# Nanobody design against pyrroline-5-carboxylate reductase 1

The target is a mitochondrial-like pyrroline-5-carboxylate reductase 1 from Clupeocephala, and the sequence used may cover only one domain. The site consists mainly of helical surface and neighbouring loops.

Target sequence: MSVGFIGAGQLTHALVKGFSAAGVIATQRITASSPDTDLPTVSGLRKMGVNLTTSNKEVVNKSDVLFLAVKPHIIPFVLDEIGPDIEDRHLIVSCAAGVTISSIEKVSLESSESRL

Starting nanobody: QVQLVESGGRLVQTGGSLRLSCAASGDTLSDYSVGWFRQAPGKEREFVAAIDFEDGSTYYADSVAGRFTISRDNAKNTVALQMNSLKPEDTAIYYCAALVQVSPGRYIRYWGQGTQVTVSS

Folding the sequences together gives this model.
Amino acid sequence: MSVGFIGAGQLTHALVKGFSAAGVIATQRITASSPDTDLPTVSGLRKMGVNLTTSNKEVVNKSDVLFLAVKPHIIPFVLDEIGPDIEDRHLIVSCAAGVTISSIEKVSLESSESRL
Amino acid sequence: QVQLVESGGRLVQTGGSLRLSCAASGDTLSDYSVGWFRQAPGKEREFVAAIDFEDGSTYYADSVAGRFTISRDNAKNTVALQMNSLKPEDTAIYYCAALVQVSPGRYIRYWGQGTQVTVSS
């Protein structure tokens, strides 16, 4: 079982620290993404043994369980990006509520003069 | 109901910079998370960047991370996309979208008409 995090901020740190302390998963089996892997908060994850990448899609491809460590209202945008890479094996977890997200509700488009 | 109008798209050379703006009317953006998307000719629309309404947290697609910065100006009711180190691959029509949650797990998304960005070699 491989675990991935979209986002490498304080929430990811807290969850990885908890998983490691509980012995749930080895940190070498965890991958996390950040737009800048040299940030101090991100380097702390590296010191814990987490694999870091700048690629969100790499996290998806390497993981069986995927944590969306972003604000809840950003989640639809995250799924717009990585949705095509999600496969039946993936278990997706929203960190805002700590629950599994099974499918995204359809969003209606409104525009008075939009052609596309 | 919110209406969105993008502006600032134009022709720029490779390595250049450009700032797009998404102006809202009919409602304030203060309760909306806003994203930018782009669509190149013959390709599917792809996500670019988003900014959360609560604390301004941002999220970026792999292709633009480190080069683009999304920001919000609530006083002007606008969201901007600062695009640096532009490449020919960034050529596309850029759309902004505003997202509001209307019930748990249910969202409405409003789209602008788009603004053309062309990056020459």
């Amino acid at each position: 079982m491989s675990v991935g995090f979209i986002g490498a901020g304080q929430l990811t740190h807290a969850l990885v620290k908890g998983f490691s302390a509980a012995g749930v998963i080895a940190t070498q089996r965890i991958t996390a993404s950040s737009p800048d892997t040299d940030l101090p908060t991100v380097s702390g994850l590296r010191k814990m043994g987490v694999n870091l990448t700048t690629s969100n899609k790499e996290v998806v491809n390497k993981s069986d369980v995927l944590f969306l460590a972003v604000k809840p209202h950003i989640i639809p945008f995250v799924l717009d990006e990585i949705g095509p890479d999600i496969e039946d094996r993936h278990l997706i977890v929203s960190c805002a509520a700590g629950v599994t997200i099974s499918s995204i509700e359809k969003v209606s488009l409104e525009s008075s003069e939009s052609r596309l | 109901q919110v209406q969105l109008v993008e502006s600032g798209g134009r022709l720029v050379q490779t390595g250049g910079s450009l700032r797009l703006s998404c102006a809202a009317s009919g409602d304030t953006l203060s309760d909306y998370s806003v994203g930018w998307f782009r669509q190149a000719p013959g390709k599917e629309r792809e996500f670019v960047a988003a900014i959360d309404f609560e604390d301004g947290s941002t999220y970026y697609a792999d292709s633009v991370a480190g080069r683009f910065t999304i920001s919000r100006d609530n006083a002007k009711n606008t969201v901007a996309l600062q695009m640096n180190s532009l490449k020919p691959e960034d050529t596309a029509i850029y759309y902004c979208a505003a997202l509001v949650q209307v019930s748990p797990g249910r969202y409405i998304r409003y789209w602008g008409q788009g603004t053309q960005v062309t990056v020459s070699s």

Every structure and outcome here is computed, not measured. Numbering is sequential along each chain rather than by an antibody scheme. All mutations are in the binder, and each round is compared with the template, the best design so far.

## Round 1: F53Y and E54Q

In CDR2, F53 packs against target H73 and E54 forms a salt bridge with target K71. With F53Y and E54Q, the design ranks about level, and the template stays. Y53 still meets the histidine, while Q54 makes no lasting contact. The salt bridge seems dispensable, though a new contact between binder Y107 and target H73 may compensate.

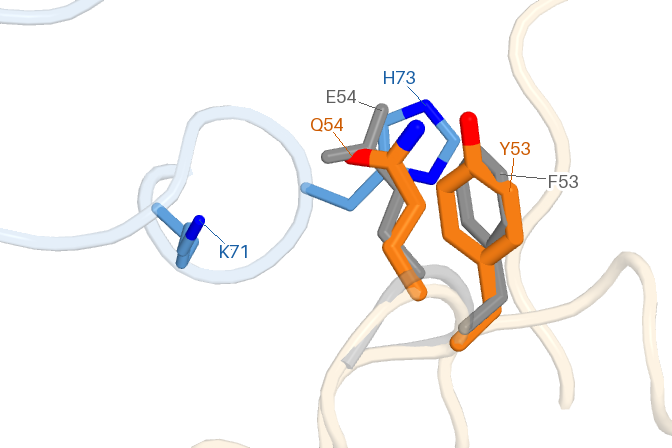
F53Y and E54Q beside target K71 and H73, with old side chains gray, new ones orange and target residues blue. Here and below, any dashes link polar atoms that lie close in one sampled model; only those that persist from model to model count as bonds in the text.

## Round 2: L99P

L99 in CDR3 rests on target P76 and F77. L99P ranks far lower, with no reliable binding mode predicted. Proline removes a backbone NH and restricts the chain, which may distort the base of the loop.

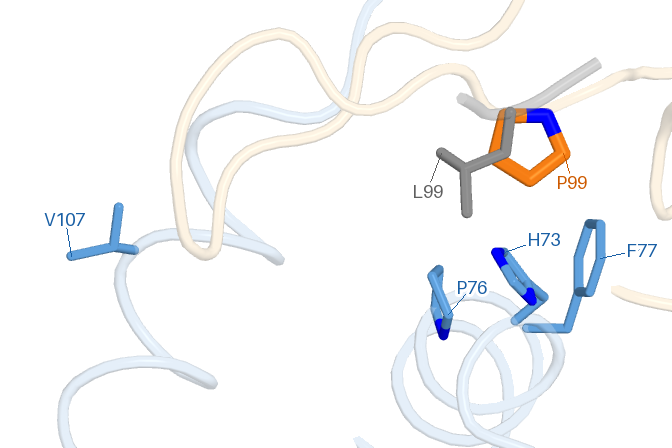
L99P near target H73, P76 and F77.

## Round 3: V34L

V34 in CDR1 only grazes target F77. V34L leaves the ranking essentially unchanged and is not kept. Leucine is just as marginal a contact, so this probably inward-facing position seems to tolerate a slightly larger hydrophobe.

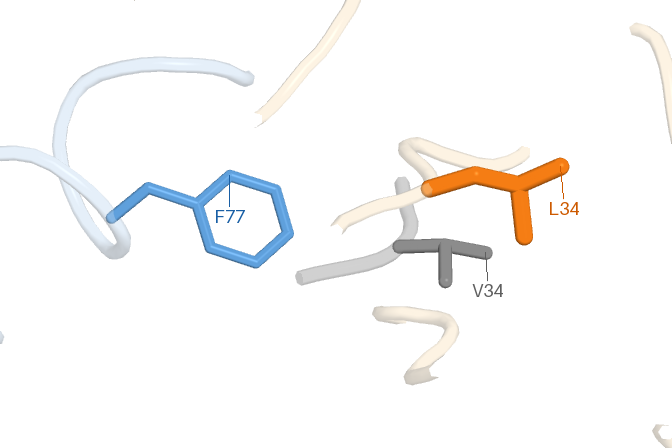
V34L near target F77.

## Round 4: V34K and D52Y

V34K replaces the same valine, and D52Y replaces a CDR2 aspartate lying against target K71 and I74. The pair ranks far lower. No dependable pose emerges: lysine may bury a charge in the nanobody's core, or tyrosine may crowd the interface.

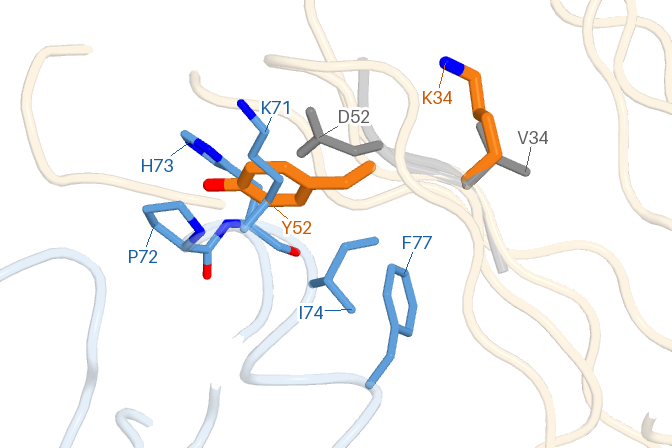
V34K and D52Y laid onto the template's pose, near target K71, I74 and F77.

## Round 5: S33R and G35R

In CDR1, S33 brushes target H73 and F77, and G35 brushes that same phenylalanine. S33R with G35R ranks much lower, and the binder's placement becomes uncertain. There is probably too little room here for long, charged side chains, although either mutation could be responsible.

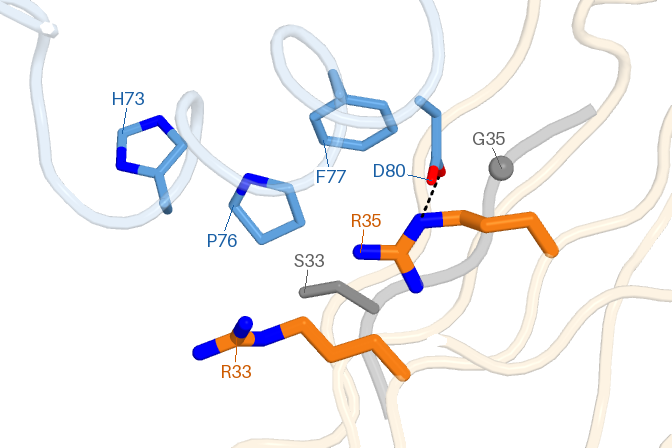
S33R and G35R near target H73, P76, F77 and D80.

## Round 6: R106G and I108T

Neither R106 nor I108 in CDR3 touches the target consistently. Combining R106G and I108T ranks the design far lower, without a credible pose. The contacts do not explain this.

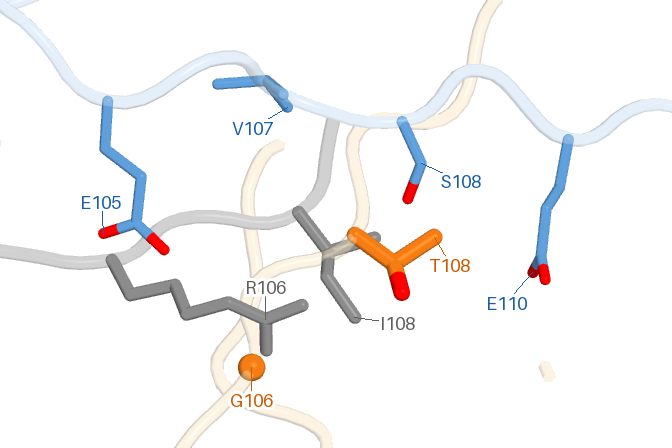
R106G and I108T laid onto the template's pose, near target E105, V107, S108 and E110.

## Round 7: R106G

Here R106G alone replaces the arginine, which has no stable target contact. It too ranks far lower and yields no trustworthy complex, so it suffices to account for round 6. Glycine may make CDR3 too flexible, or the positive charge may matter at longer range.

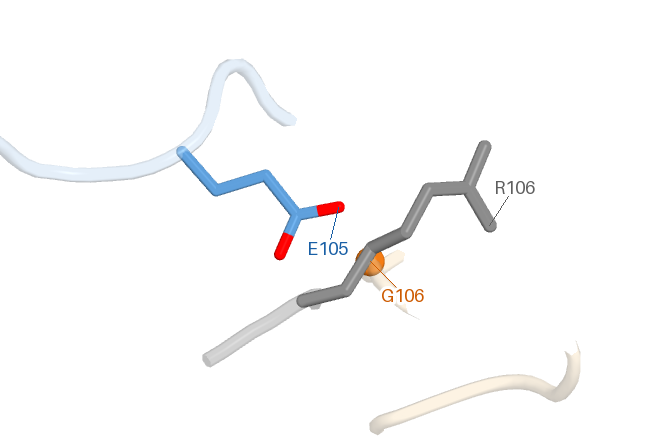
R106G laid onto the template's pose, near target E105.

## Round 8: L99A and G105S

L99A shortens the leucine on target P76 and F77, while G105S alters a CDR3 glycine with no persistent contact. The result ranks far lower, with no settled pose. Lost packing and a disturbed turn are both plausible causes.

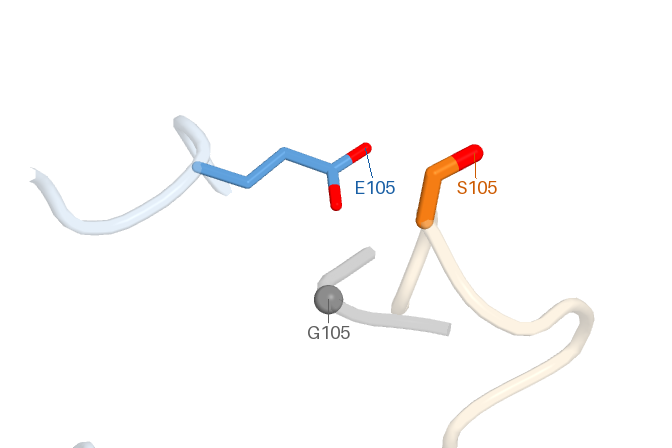
G105S laid onto the template's pose, near target E105.

## Round 9: Y107F

Y107 in CDR3 lies against target P76. Y107F ranks higher and becomes the template. The ring now packs on target H73 as well as P76, and binder D55 adds packing on target K71. Without its hydroxyl, the ring presumably sits more easily on this largely nonpolar patch.

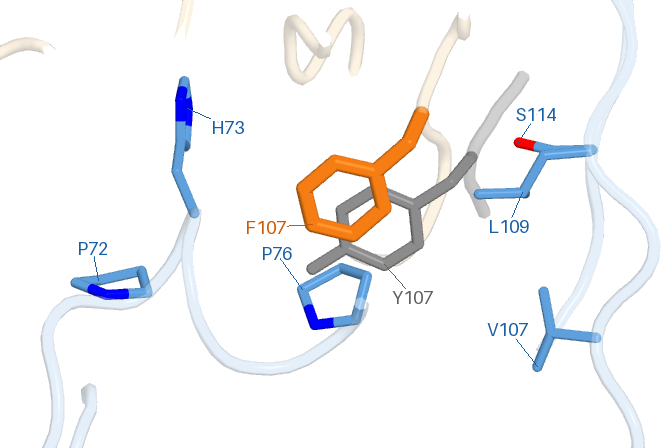
Y107F near target P72, H73 and P76.

## Round 10: D55T and L99N

D55 in CDR2 packs on target K71 and forms a salt bridge with it, while L99 now covers target H73, P76 and F77. Together, D55T and L99N rank higher, and both are carried forward.

T55 keeps the packing without the charge. N99 still meets target F77 and adds a hydrogen bond to the backbone of target H73, which may fix the loop more precisely than leucine does. Binder F107 also reaches target P72, and binder G105 and F107 make backbone hydrogen bonds with target S108.

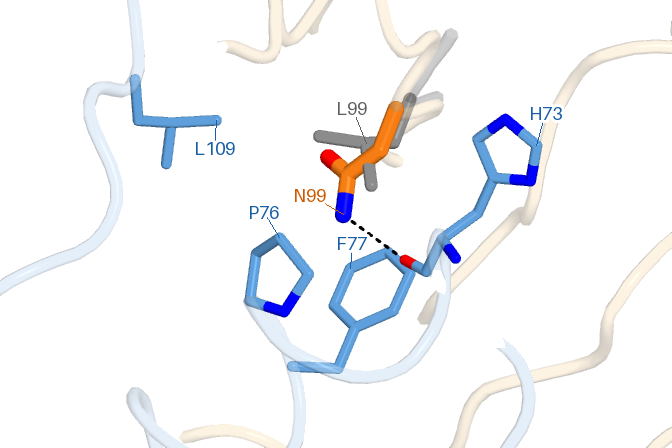
L99N near target H73, P76 and F77.

## Round 11: S33A and Q101E

In this template, S33 hydrogen-bonds to the backbone of target H73 and packs on target H73 and I74. Q101 in CDR3 skims target P72, H73, G98 and V99. S33A with Q101E ranks higher and gives the new template.

A33 packs on target H73 and F77, E101 only grazes the histidine, and the backbone bonds to target S108 disappear. A methyl group may suit the space beside these rings, but the gain cannot be assigned to either mutation.

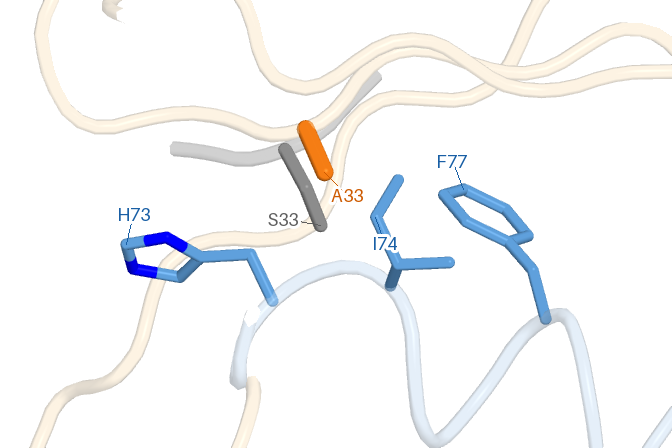
S33A near target H73, I74 and F77.

## Round 12: A33T and A50E

A33 contacts target H73 and F77, and A50 in CDR2 also sits against the phenylalanine. With A33T and A50E, the design ranks far lower and has no convincing pose. Threonine may be too bulky, or glutamate may force a charge against the aromatic ring.

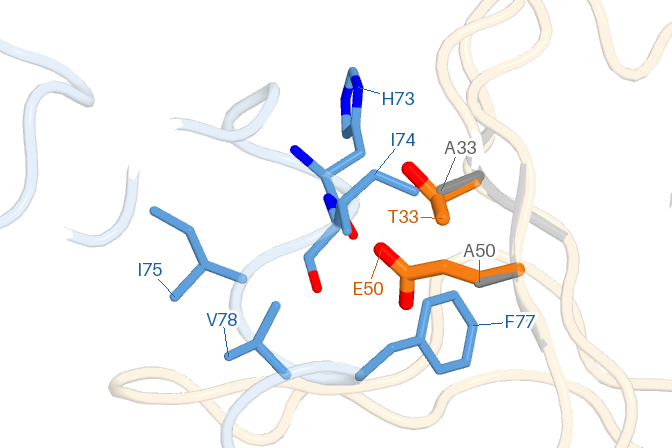
A33T and A50E laid onto the template's pose, near target H73, I74 and F77.

## Round 13: T55D

T55 packs on target K71. Restoring aspartate with T55D ranks about the same, so threonine stays. D55 keeps the packing, but binder E54 makes the salt bridge to the lysine. The backbone bonds to target S108 return, while binder D52 loses a hydrogen bond to target H73. This indifference at position 55 suggests that L99N drove the gain in round 10.

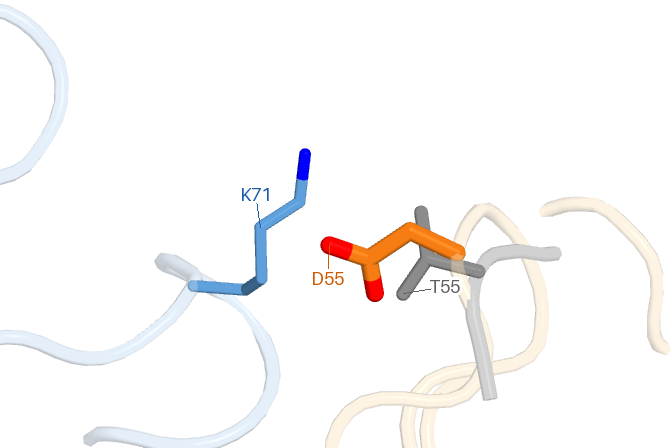
T55D beside target K71.

## Round 14: I108V and R109Y

In CDR3, I108 lightly touches target E110, while R109 packs on target F77 and L109 and forms a salt bridge with target D80. I108V plus R109Y ranks much lower, leaving the pose unresolved. Losing the salt bridge is the likelier cause, though it is not tested alone.

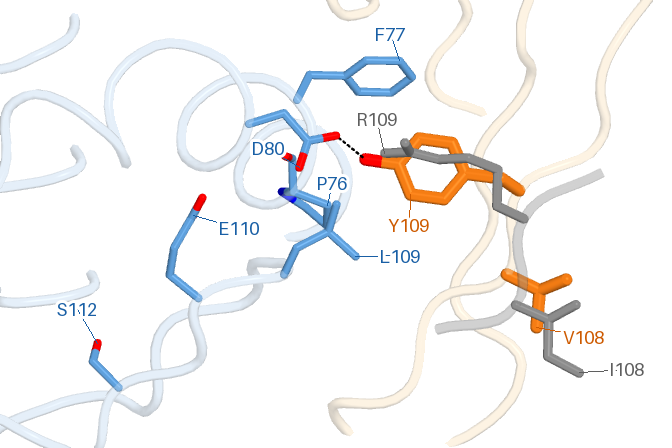
I108V and R109Y near target F77, D80, L109 and E110.

## Round 15: D52A and Y110V

D52 packs on target K71 and I74 and hydrogen-bonds to target H73. Y110 in CDR3 rests on target S112. D52A with Y110V ranks far lower, and the binder shifts.

A52 retains only target I74, and V110 has no stable partner. Binder A33 loses target H73, and binder F47 moves from target F77 toward D80. Either original side chain may help hold the orientation.

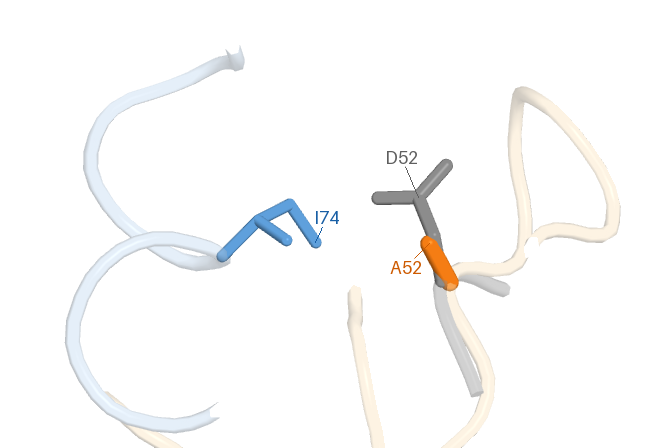
D52A near target I74, with the old binder laid onto the new pose.

## Round 16: A50G and R109L

A50G removes a methyl group from beside target F77, and R109L replaces the arginine paired with target D80. This variant ranks far lower, with no reliable placement. Like tyrosine, leucine cannot form the salt bridge, though glycine may also leave a cavity.

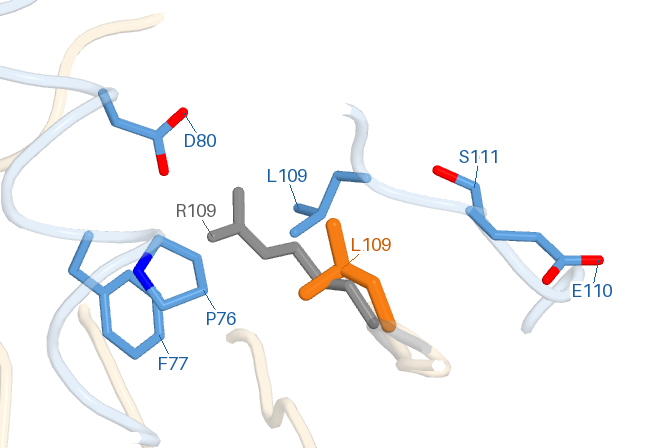
R109L laid onto the template's pose, near target F77, D80 and L109.

## Round 17: V34T and N99L

V34 grazes target F77, while N99 packs on it and bonds to the backbone of target H73. V34T with N99L ranks far lower and gives no clear pose. Leucine cannot make that side-chain hydrogen bond, but earlier templates tolerate it, so a polar threonine in the core may share the blame.

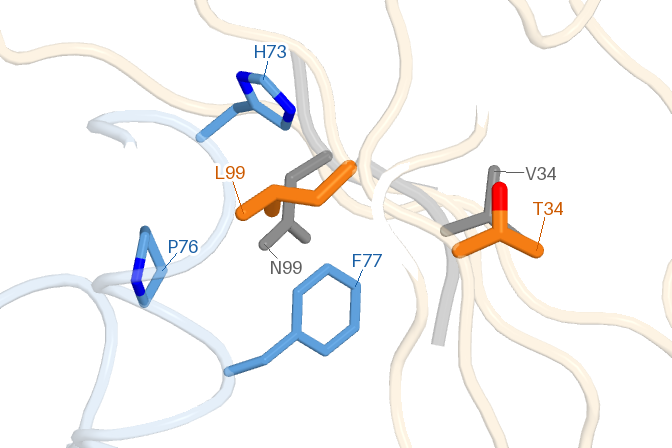
V34T and N99L near target H73, P76 and F77.

## Round 18: A33S and F107Y

A33 packs on target H73 and F77, and F107 on target P72, H73 and P76. Restoring both hydroxyls with A33S and F107Y ranks lower. S33 bonds to the backbone of target H73, but binder D31 and N99 lose their bonds to that residue, and Y107 loses target P72. Serine may compete with asparagine, while the tyrosine's contribution would fit round 9.

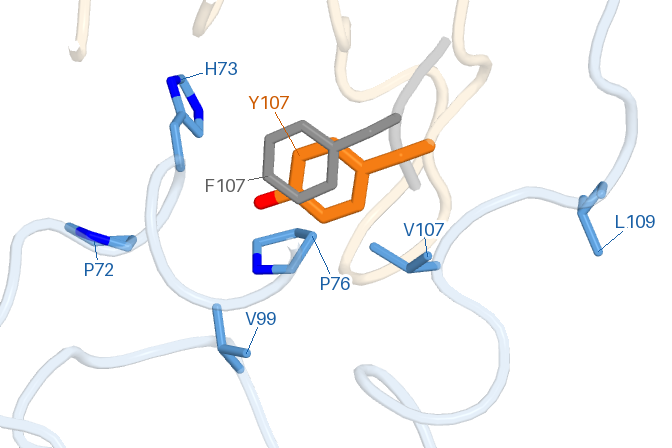
F107Y near target P72, H73 and P76.

## The resulting design

The best design is the round 11 template, carrying S33A, D55T, L99N, Q101E and Y107F. It ranks far higher than the start, and its predicted interface is moderately confident.

Final sequence: QVQLVESGGRLVQTGGSLRLSCAASGDTLSDYAVGWFRQAPGKEREFVAAIDFETGSTYYADSVAGRFTISRDNAKNTVALQMNSLKPEDTAIYYCAANVEVSPGRFIRYWGQGTQVTVSS

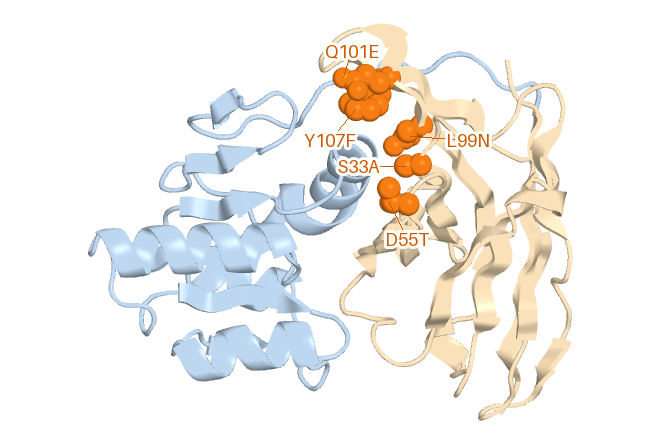
The final complex, with the target pale blue, the binder pale orange and side chains that differ from the start as orange spheres.

## What the target wants

The predictions favor close packing around target F77, supplied by binder A33 and A50 and framework residues F37 and F47. Against target P72, H73 and P76, they prefer phenylalanine to tyrosine at binder position 107. Target H73 also offers hydrogen bonds, taken up by binder N99, D52 and the backbone of D31.

Binder R109, paired with target D80, appears worth keeping, although it is never mutated alone. So does R106, which pairs with target E110 in the final model. Binder Y59, Y60 and D62 engage the region around target N56 and E81, but remain untested. Salt bridges from binder positions 54 and 55 to target K71 look optional.

The models argue against proline at binder position 99 and glycine at 106. On the weaker evidence of paired mutations, they also disfavor bulky or charged residues at 33, 35 and 50, polar ones at 34, and replacing D52 with alanine or tyrosine.